# Fitting a helical minibinder to a YdhG-like domain

The site on this alphaproteobacterial YdhG-like domain-containing protein mixes nonpolar side chains with charged ones across several strands and loops. A binder has to cover the nonpolar surface while leaving nearby polar groups either a partner or access to water.

Target sequence: MADLPTETLAVVQELSALIRAAHPGLVEGIKWNAPSFALDGTDLVTLGLQRDGTARLVLHRGAKAKDNSDFRFDDPDGLADWPAPDRGVVVIKNSTEMAAKAEPLVAMVRRWVGA

Starting binder sequence: NEEEEEMLRMEIEELLEIIEDLMEEMEDEGDEDALKAAKEMYRMVKGLKPSEFNSKTLRKMFRYFYNRGFTELADAILLFL

Co-folded model of the target and the binder:
């Protein structure tokens, strides 16, 4: 992580601050060698960095033991790609995109962690 | 080009490292079913050419493990979509 561009590190730090502000009960840790945020012991948001400098915000709902067939989460702004109804990925390419997406992303993360 | 191909090879190696870490956790916990699934994913990823390390292939792989109930293992792929 020490070799990442300063801009990418700033985006990741801003994303981390955004997530921490979403819910006071979130506990930051490490998952998949990346920052991850858990509520009540369940990881819900994990940040990823790619070698091309992009940041990813991964929305997930914990362990395989839960049945999520009735789970629904609205993404009216189209911020994420949804490979499953309970698994979303937001890609942030640079600081400009971070600034543009910050407000709707805060709202989405608050809804996600409160769901 | 060669630079993109090398970047993709490095990303493949990063995913392989994550899967290896997951296999160690599964082995320590004695979760034989999860360990077998993780070994299967490892073989799939190790066999990928750089050109195959793309969102279409990765989404299919995610769905395969997700639908079989190995959601934590499948989630590792989301970092690379």
């Amino acid at each position: 992580m020490a070799d990442l561009p300063t801009e990418t590190l700033a985006v990741v730090q801003e994303l981390s601050a955004l997530i921490r502000a979403a819910h006071p009960g979130l506990v930051e840790g490490i998952k998949w060698n990346a920052p991850s945020f858990a509520l009540d012991g369940t990881d819900l948001v994990t940040l990823g960095l790619q070698r091309d400098g992009t940041a990813r915000l991964v929305l997930h709902r914990g362990a395989k033991a839960k049945d999520n067939s009735d789970f629904r989460f609205d993404d009216p702004d189209g911020l994420a790609d949804w490979p499953a109804p309970d698994r979303g990925v937001v890609v942030i390419k640079n600081s400009t995109e971070m600034a543009a997406k910050a407000e709707p992303l805060v709202a989405m993360v608050r809804r996600w962690v409160g769901a | 080009n060669e630079e993109e191909e090398e970047m993709l090879r490095m990303e493949i190696e990063e995913l392989l490292e994550i899967i290896e870490d997951l296999m160690e956790e599964m082995e320590d916990e004695g979760d034989e079913d999860a360990l077998k699934a993780a070994k299967e994913m490892y073989r799939m990823v190790k066999g990928l050419k750089p050109s195959e390390f793309n969102s279409k292939t990765l989404r299919k792989m995610f769905r395969y493990f997700y639908n079989r109930g190995f959601t934590e293992l499948a989630d590792a792929i989301l970092l690379f979509l």

All structures and binding effects described here were inferred by computation, and none was observed experimentally. Each mutant was made from and compared with the reference, the best design up to that point. Residues belong to the binder unless assigned to the target.

## D31->M, T71->I and L78->K

This mutant was strongly disfavored by the calculation. In the reference, L78 on helix 4 lay against target V58, R87 and V89, T71 hydrogen-bonded to the backbone of target K64, and loop residue D31 had no lasting contact. A lysine would be costly to bury beside valines, but the mutant could not be placed reliably, so that explanation remained tentative.

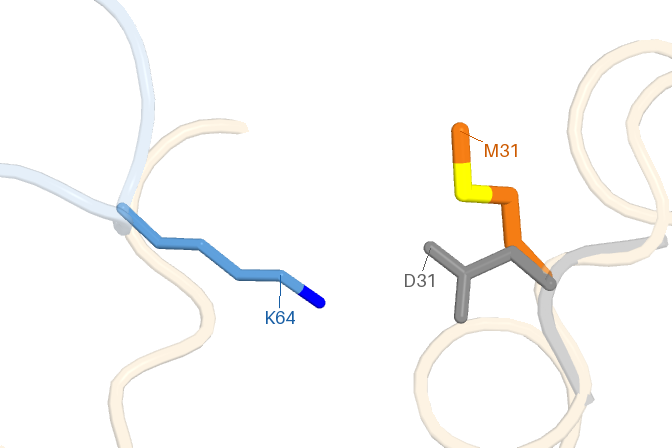
D31->M near target K64, with the mutant overlaid on the reference pose (old side chain gray, new orange, target blue). The close-ups each come from a single predicted structure, whose polar contacts are dashed; a bond that most other predictions lack is treated as absent in the text.

## F70->E and L78->A

The pair came out behind in the prediction. Loop position 70 had no persistent target contact with either side chain, whereas A78 kept target V58 but lost R87 and V89. Removing the leucine's nonpolar bulk was the likelier cause.

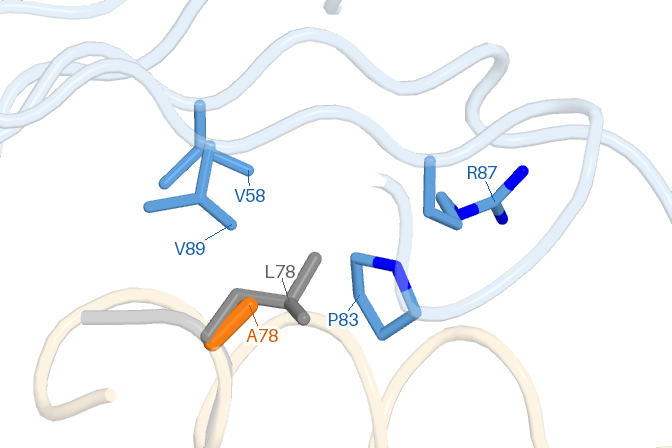
L78->A beside target V58, P83, R87 and V89.

## M7->L, M10->E and T71->E

These edits left the ranking about level. On helix 1, L7 only grazed target R51 where M7 had covered R51 and D52, while E10 added a salt bridge to R51. E71 gave up the hydrogen bond to target K64 and merely brushed G62, A63 and R87. Gains and losses may have cancelled.

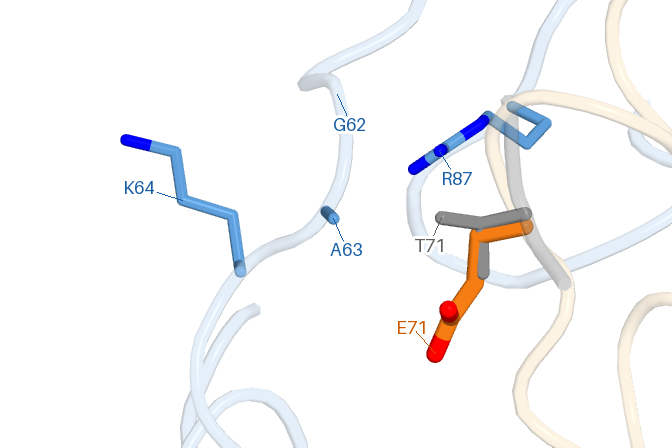
T71->E with target G62, A63, K64 and R87.

## E14->S and L79->R

The calculation showed no clear preference for this mutant. On helix 4, R79 kept the leucine's contacts with target W32 and Q50, reached G48, and added hydrogen bonds to W32, L49 and R56. On helix 1, S14 reduced a salt bridge with target R51 to a hydrogen bond, although E11 now bonded to that arginine's backbone. The lost ion pair may have offset the longer reach at 79.

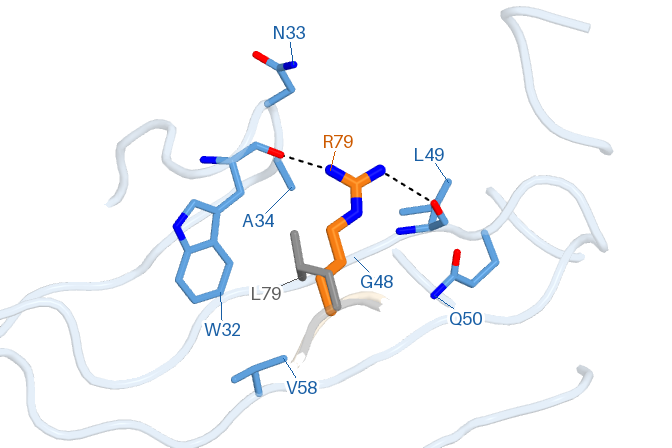
L79->R among target W32, N33, A34, G48, L49, Q50 and V58.

## T71->I and L78->A

This combination ranked lower. I71 exchanged the threonine's hydrogen bond for packing along target A63, K64 and A65. A78 scarcely reached the target's valines, and D75 stopped packing against target R87. Both mutants carrying A78 had fallen behind, suggesting that alanine was too small, though it was never tested alone.

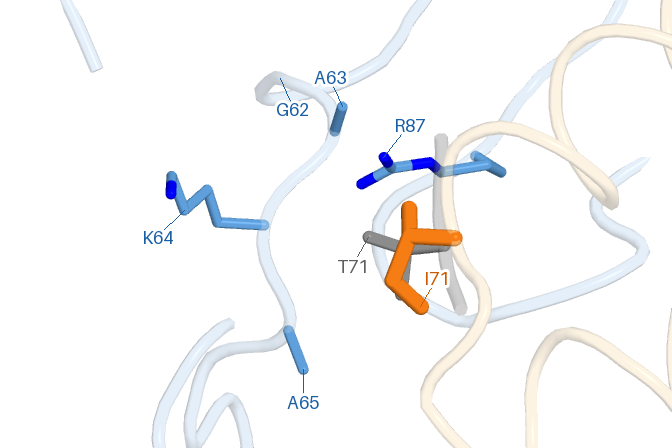
T71->I alongside target G62, A63, K64, A65 and R87.

## F62->K, L79->I and L81->A

The result was a large predicted loss. In the reference, F62 on helix 3 covered target P83, A84 and R87, L79 met target W32, and the terminal L81 touched target P83. The mutant gave no dependable bound structure. Disturbing these nonpolar contacts together, while introducing positive charge near an arginine, was a plausible cause.

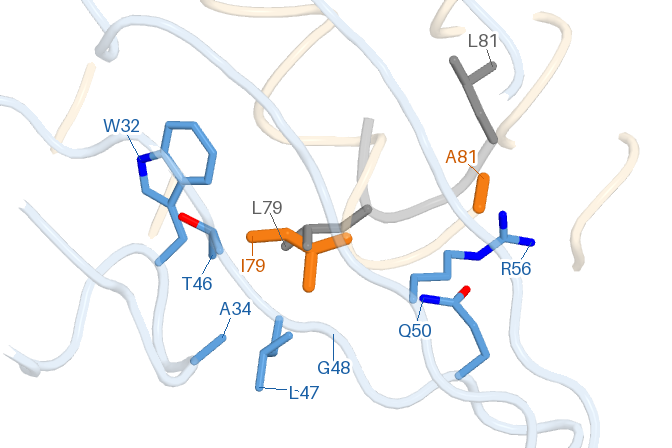
L79->I and L81->A with target W32, A34, T46, L47, G48, Q50 and R56.

## F62->Y and L81->Q

This mutant was expected to be a weaker binder. Y62 retained target P83 and R87 but lost A84, and Q81 kept only its backbone hydrogen bond to target R56. L78 picked up target P83, while D75 lost packing against target H60. Both edits added polarity beside a proline and an alanine, which probably suited that surface poorly.

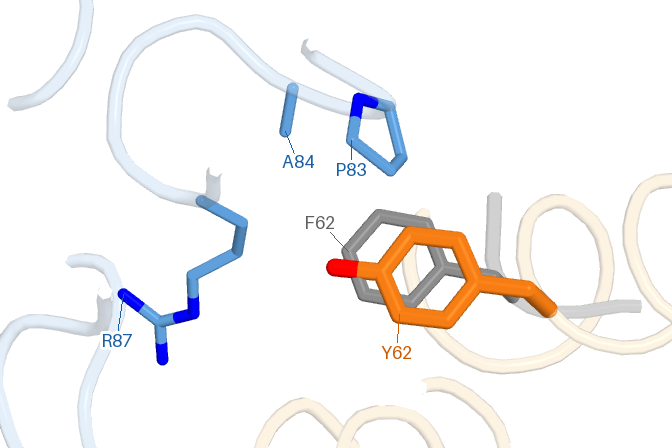
F62->Y next to target P83, A84 and R87.

## F62->L, E72->D and L81->Q

The calculation disfavored these edits, and the starting design remained the reference. L62 reached only target P83, and Q81 made just glancing contacts. On helix 4, the shorter D72 rested against target A63 and lost the glutamate's salt bridge to target K31. Any of these changes could have contributed.

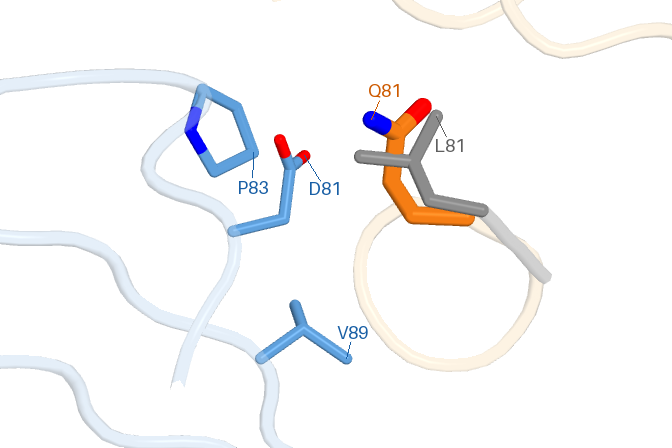
L81->Q near target D81, P83 and V89.

## E11->M, E14->D and T71->F

This mutant came out ahead in the prediction and became the reference. M11 settled against target Q50 and R51, which E11 had only skimmed, and D14 preserved the salt bridge to R51. F71 traded the threonine's hydrogen bond for packing against target A63, A65 and R87. Elsewhere, A76 met target W32 and F80 met target Q50. Broader nonpolar coverage probably helped, but no single edit could be credited.

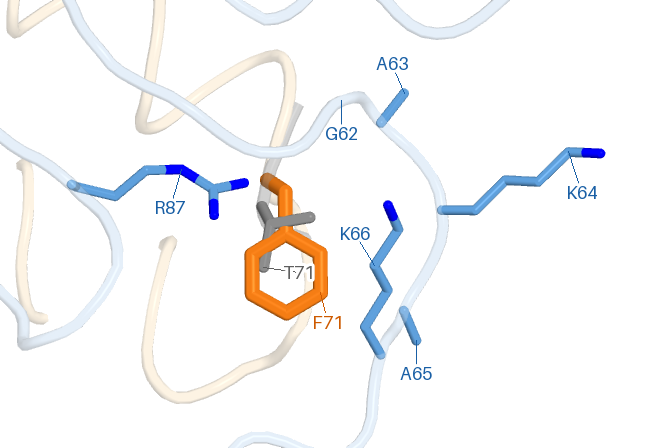
T71->F with target G62, A63, K64, A65, K66 and R87.

## F70->H and F71->H

The prediction was essentially unchanged. Position 70 still had no steady partner, H71 kept only target A63, and E72 lost packing against target K31. These reduced contacts did not explain the even result, which cautioned against treating F71 as essential.

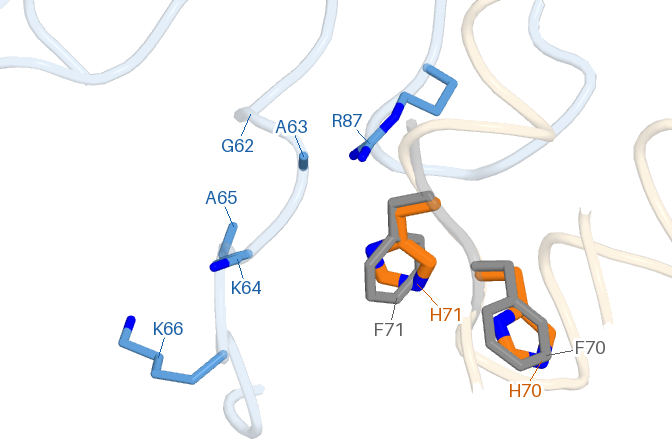
F70->H and F71->H near target G62, A63, K64, A65, K66 and R87.

## D21->N, K36->E and M61->I

This mutant ranked alongside the reference and was not carried forward. The original residues, on helices 1, 2 and 3 respectively, had no stable target contacts, and afterward only N21 grazed target N33. These positions apparently lay outside the working interface.

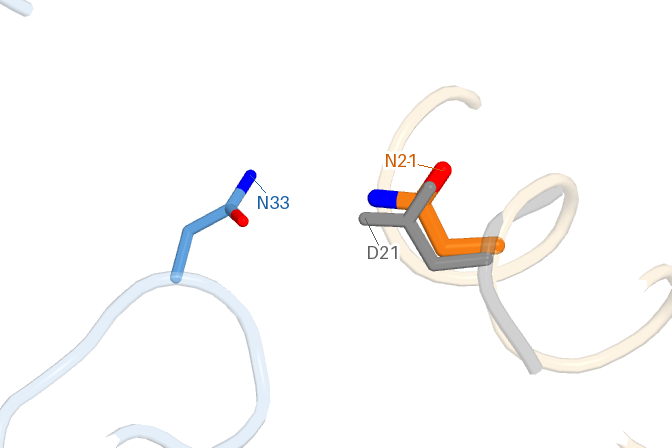
D21->N beside target N33.

## D75->S and L79->Y

The pair brought a predicted gain and was carried into the new reference. Y79 kept the leucine's contacts with target W32 and Q50, spread across A34, G48, R56 and V58, and added hydrogen bonds to R56 and the L49 backbone. Tyrosine's broad ring and polar tip seemed well matched to strands offering both nonpolar surface and free backbone groups.

S75 stayed against target W32 and H60, losing the hydrogen bond to H60 and replacing the R87 salt bridge with a hydrogen bond. E25 gained a salt bridge to target K31 and E72 a backbone hydrogen bond to target G62, while L81 left target P83. The separate contributions of the edits were not resolved.

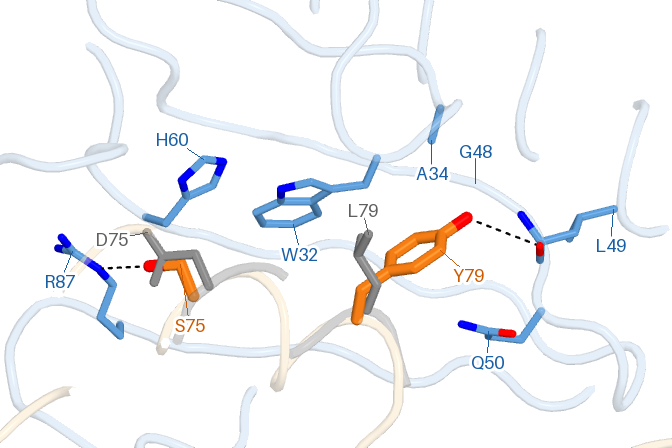
D75->S and L79->Y among target W32, A34, G48, L49, Q50, H60 and R87.

## E72->K and A76->G

This mutant ranked far lower. K72 put a positive charge beside target K31, the glutamate's former partner, and lost the backbone bond to target G62. G76 lacked the methyl group that had touched target W32, and S75 lost its packing against W32 and H60. Charge repulsion was a likely cause, perhaps compounded by glycine loosening helix 4.

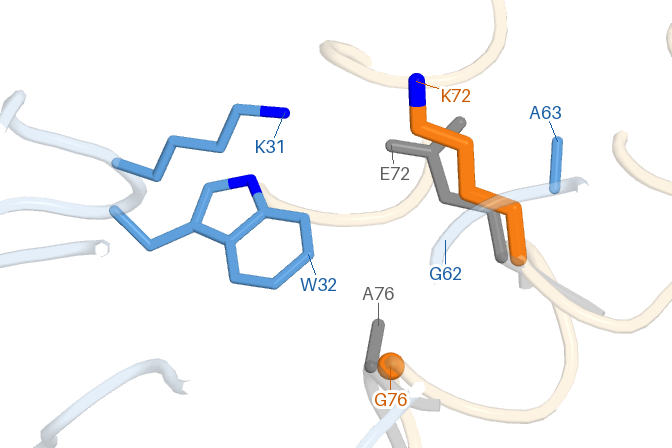
E72->K and A76->G with target K31, W32, G62 and A63.

## E25->A and F71->W

These edits came out far behind in the prediction. A25 removed the salt bridge from helix 1 to target K31. Where F71 had lain along target A63, K64 and A65, W71 met only A63, and neighboring E72 lost its hold on target G62 and A63. The bulkier ring may have fitted the loop poorly, though the missing charge could have mattered as much.

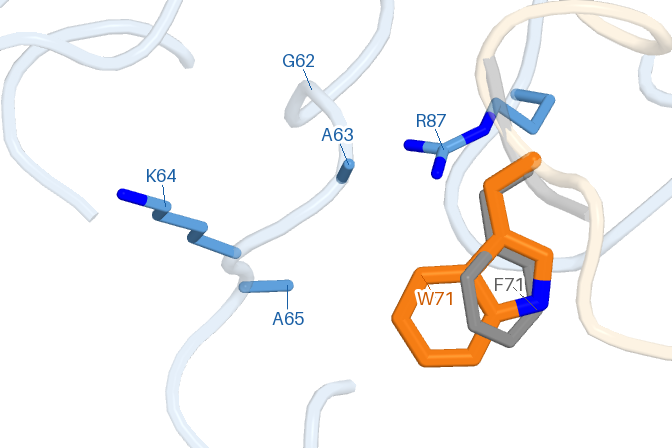
F71->W alongside target G62, A63, K64, A65 and R87.

## M7->L and A76->S

Neither a gain nor a loss was predicted, so the reference stood. L7 kept target R51 but lost D52, and S76 touched target W32 as alanine had. Both positions appeared to tolerate these modest changes.

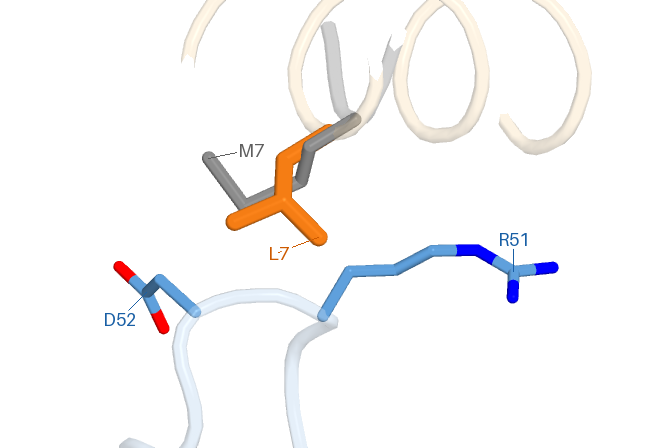
M7->L next to target R51 and D52.

## F71->E, S75->D and Y79->L

This mutant was expected to bind more weakly. D75 recovered its salt bridge to target R87, but L79 fell back to target W32 and Q50, and E71 hardly reached the target. E25 and E72 both lost their salt bridges to target K31. The outcome was consistent with undoing the earlier gain at 75 and 79, although E71 may have contributed.

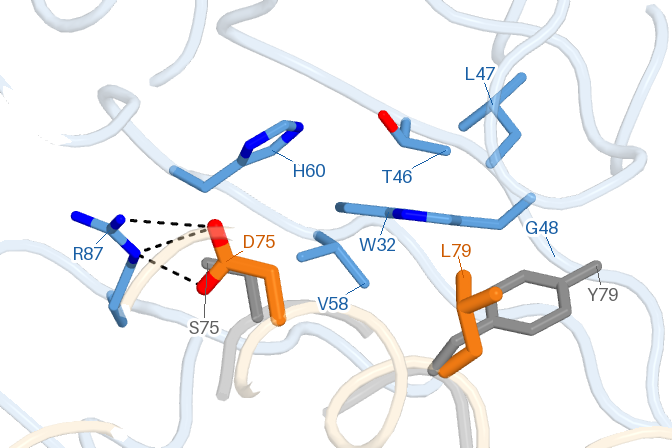
S75->D and Y79->L with target W32, T46, L47, G48, V58, H60 and R87.

## F71->E, S75->N and Y79->S

The calculation strongly disfavored this combination. E71 exchanged loop packing for a salt bridge to target R87, and N75 hydrogen-bonded to target H60 and R87. S79, however, retained only a backbone bond to target Q50, while E25 lost target K31 and E72 its bond to target G62. The new polar contacts apparently could not make up for these losses and the missing aromatic rings.

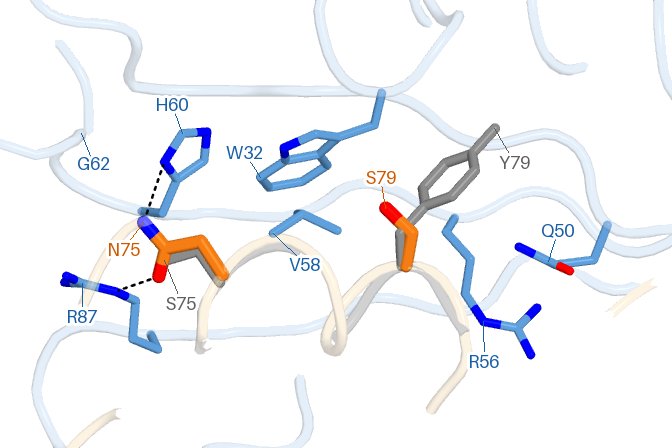
S75->N and Y79->S among target W32, Q50, R56, V58, H60, G62 and R87.

## The design with E11->M, E14->D, T71->F, D75->S and L79->Y

The best design carried these five edits. It ranked far higher than the start, and its interface was predicted with confidence.

Final binder sequence: NEEEEEMLRMMIEDLLEIIEDLMEEMEDEGDEDALKAAKEMYRMVKGLKPSEFNSKTLRKMFRYFYNRGFFELASAILYFL

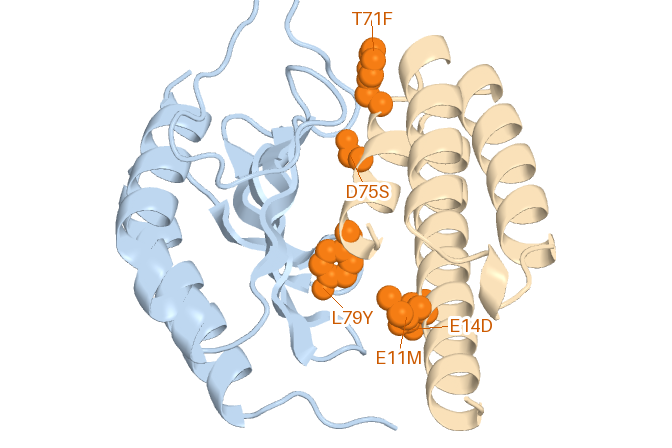
The whole final complex, with the target pale blue, the binder pale orange and side chains that differ from the start as orange spheres.

## What the predictions favored

The predictions favored an interface centered on helix 4, with leucine at 78 against target V58 and R87, and tyrosine at 79 spanning target W32 and the nearby strands. Small side chains at 75 and 76 accompanied them. Phenylalanine at 62 and leucine at 81 supplied nonpolar contact around target P83 and V89. Phenylalanine at 71 covered the target's A63 loop, though histidine was tolerated.

Around this core, the favored design set acids against the target's bases, with E25 and E72 facing target K31 and D14 facing target R51, next to the packing of M11. R59 and Y66 engaged target D81 and D86 respectively, but were never varied.

Edits to avoid, judged only from combinations, were alanine or lysine at 78, serine at 79, polar replacements at 62 and 81, tryptophan at 71, glycine at 76, and removal or reversal of the negative charges facing target K31.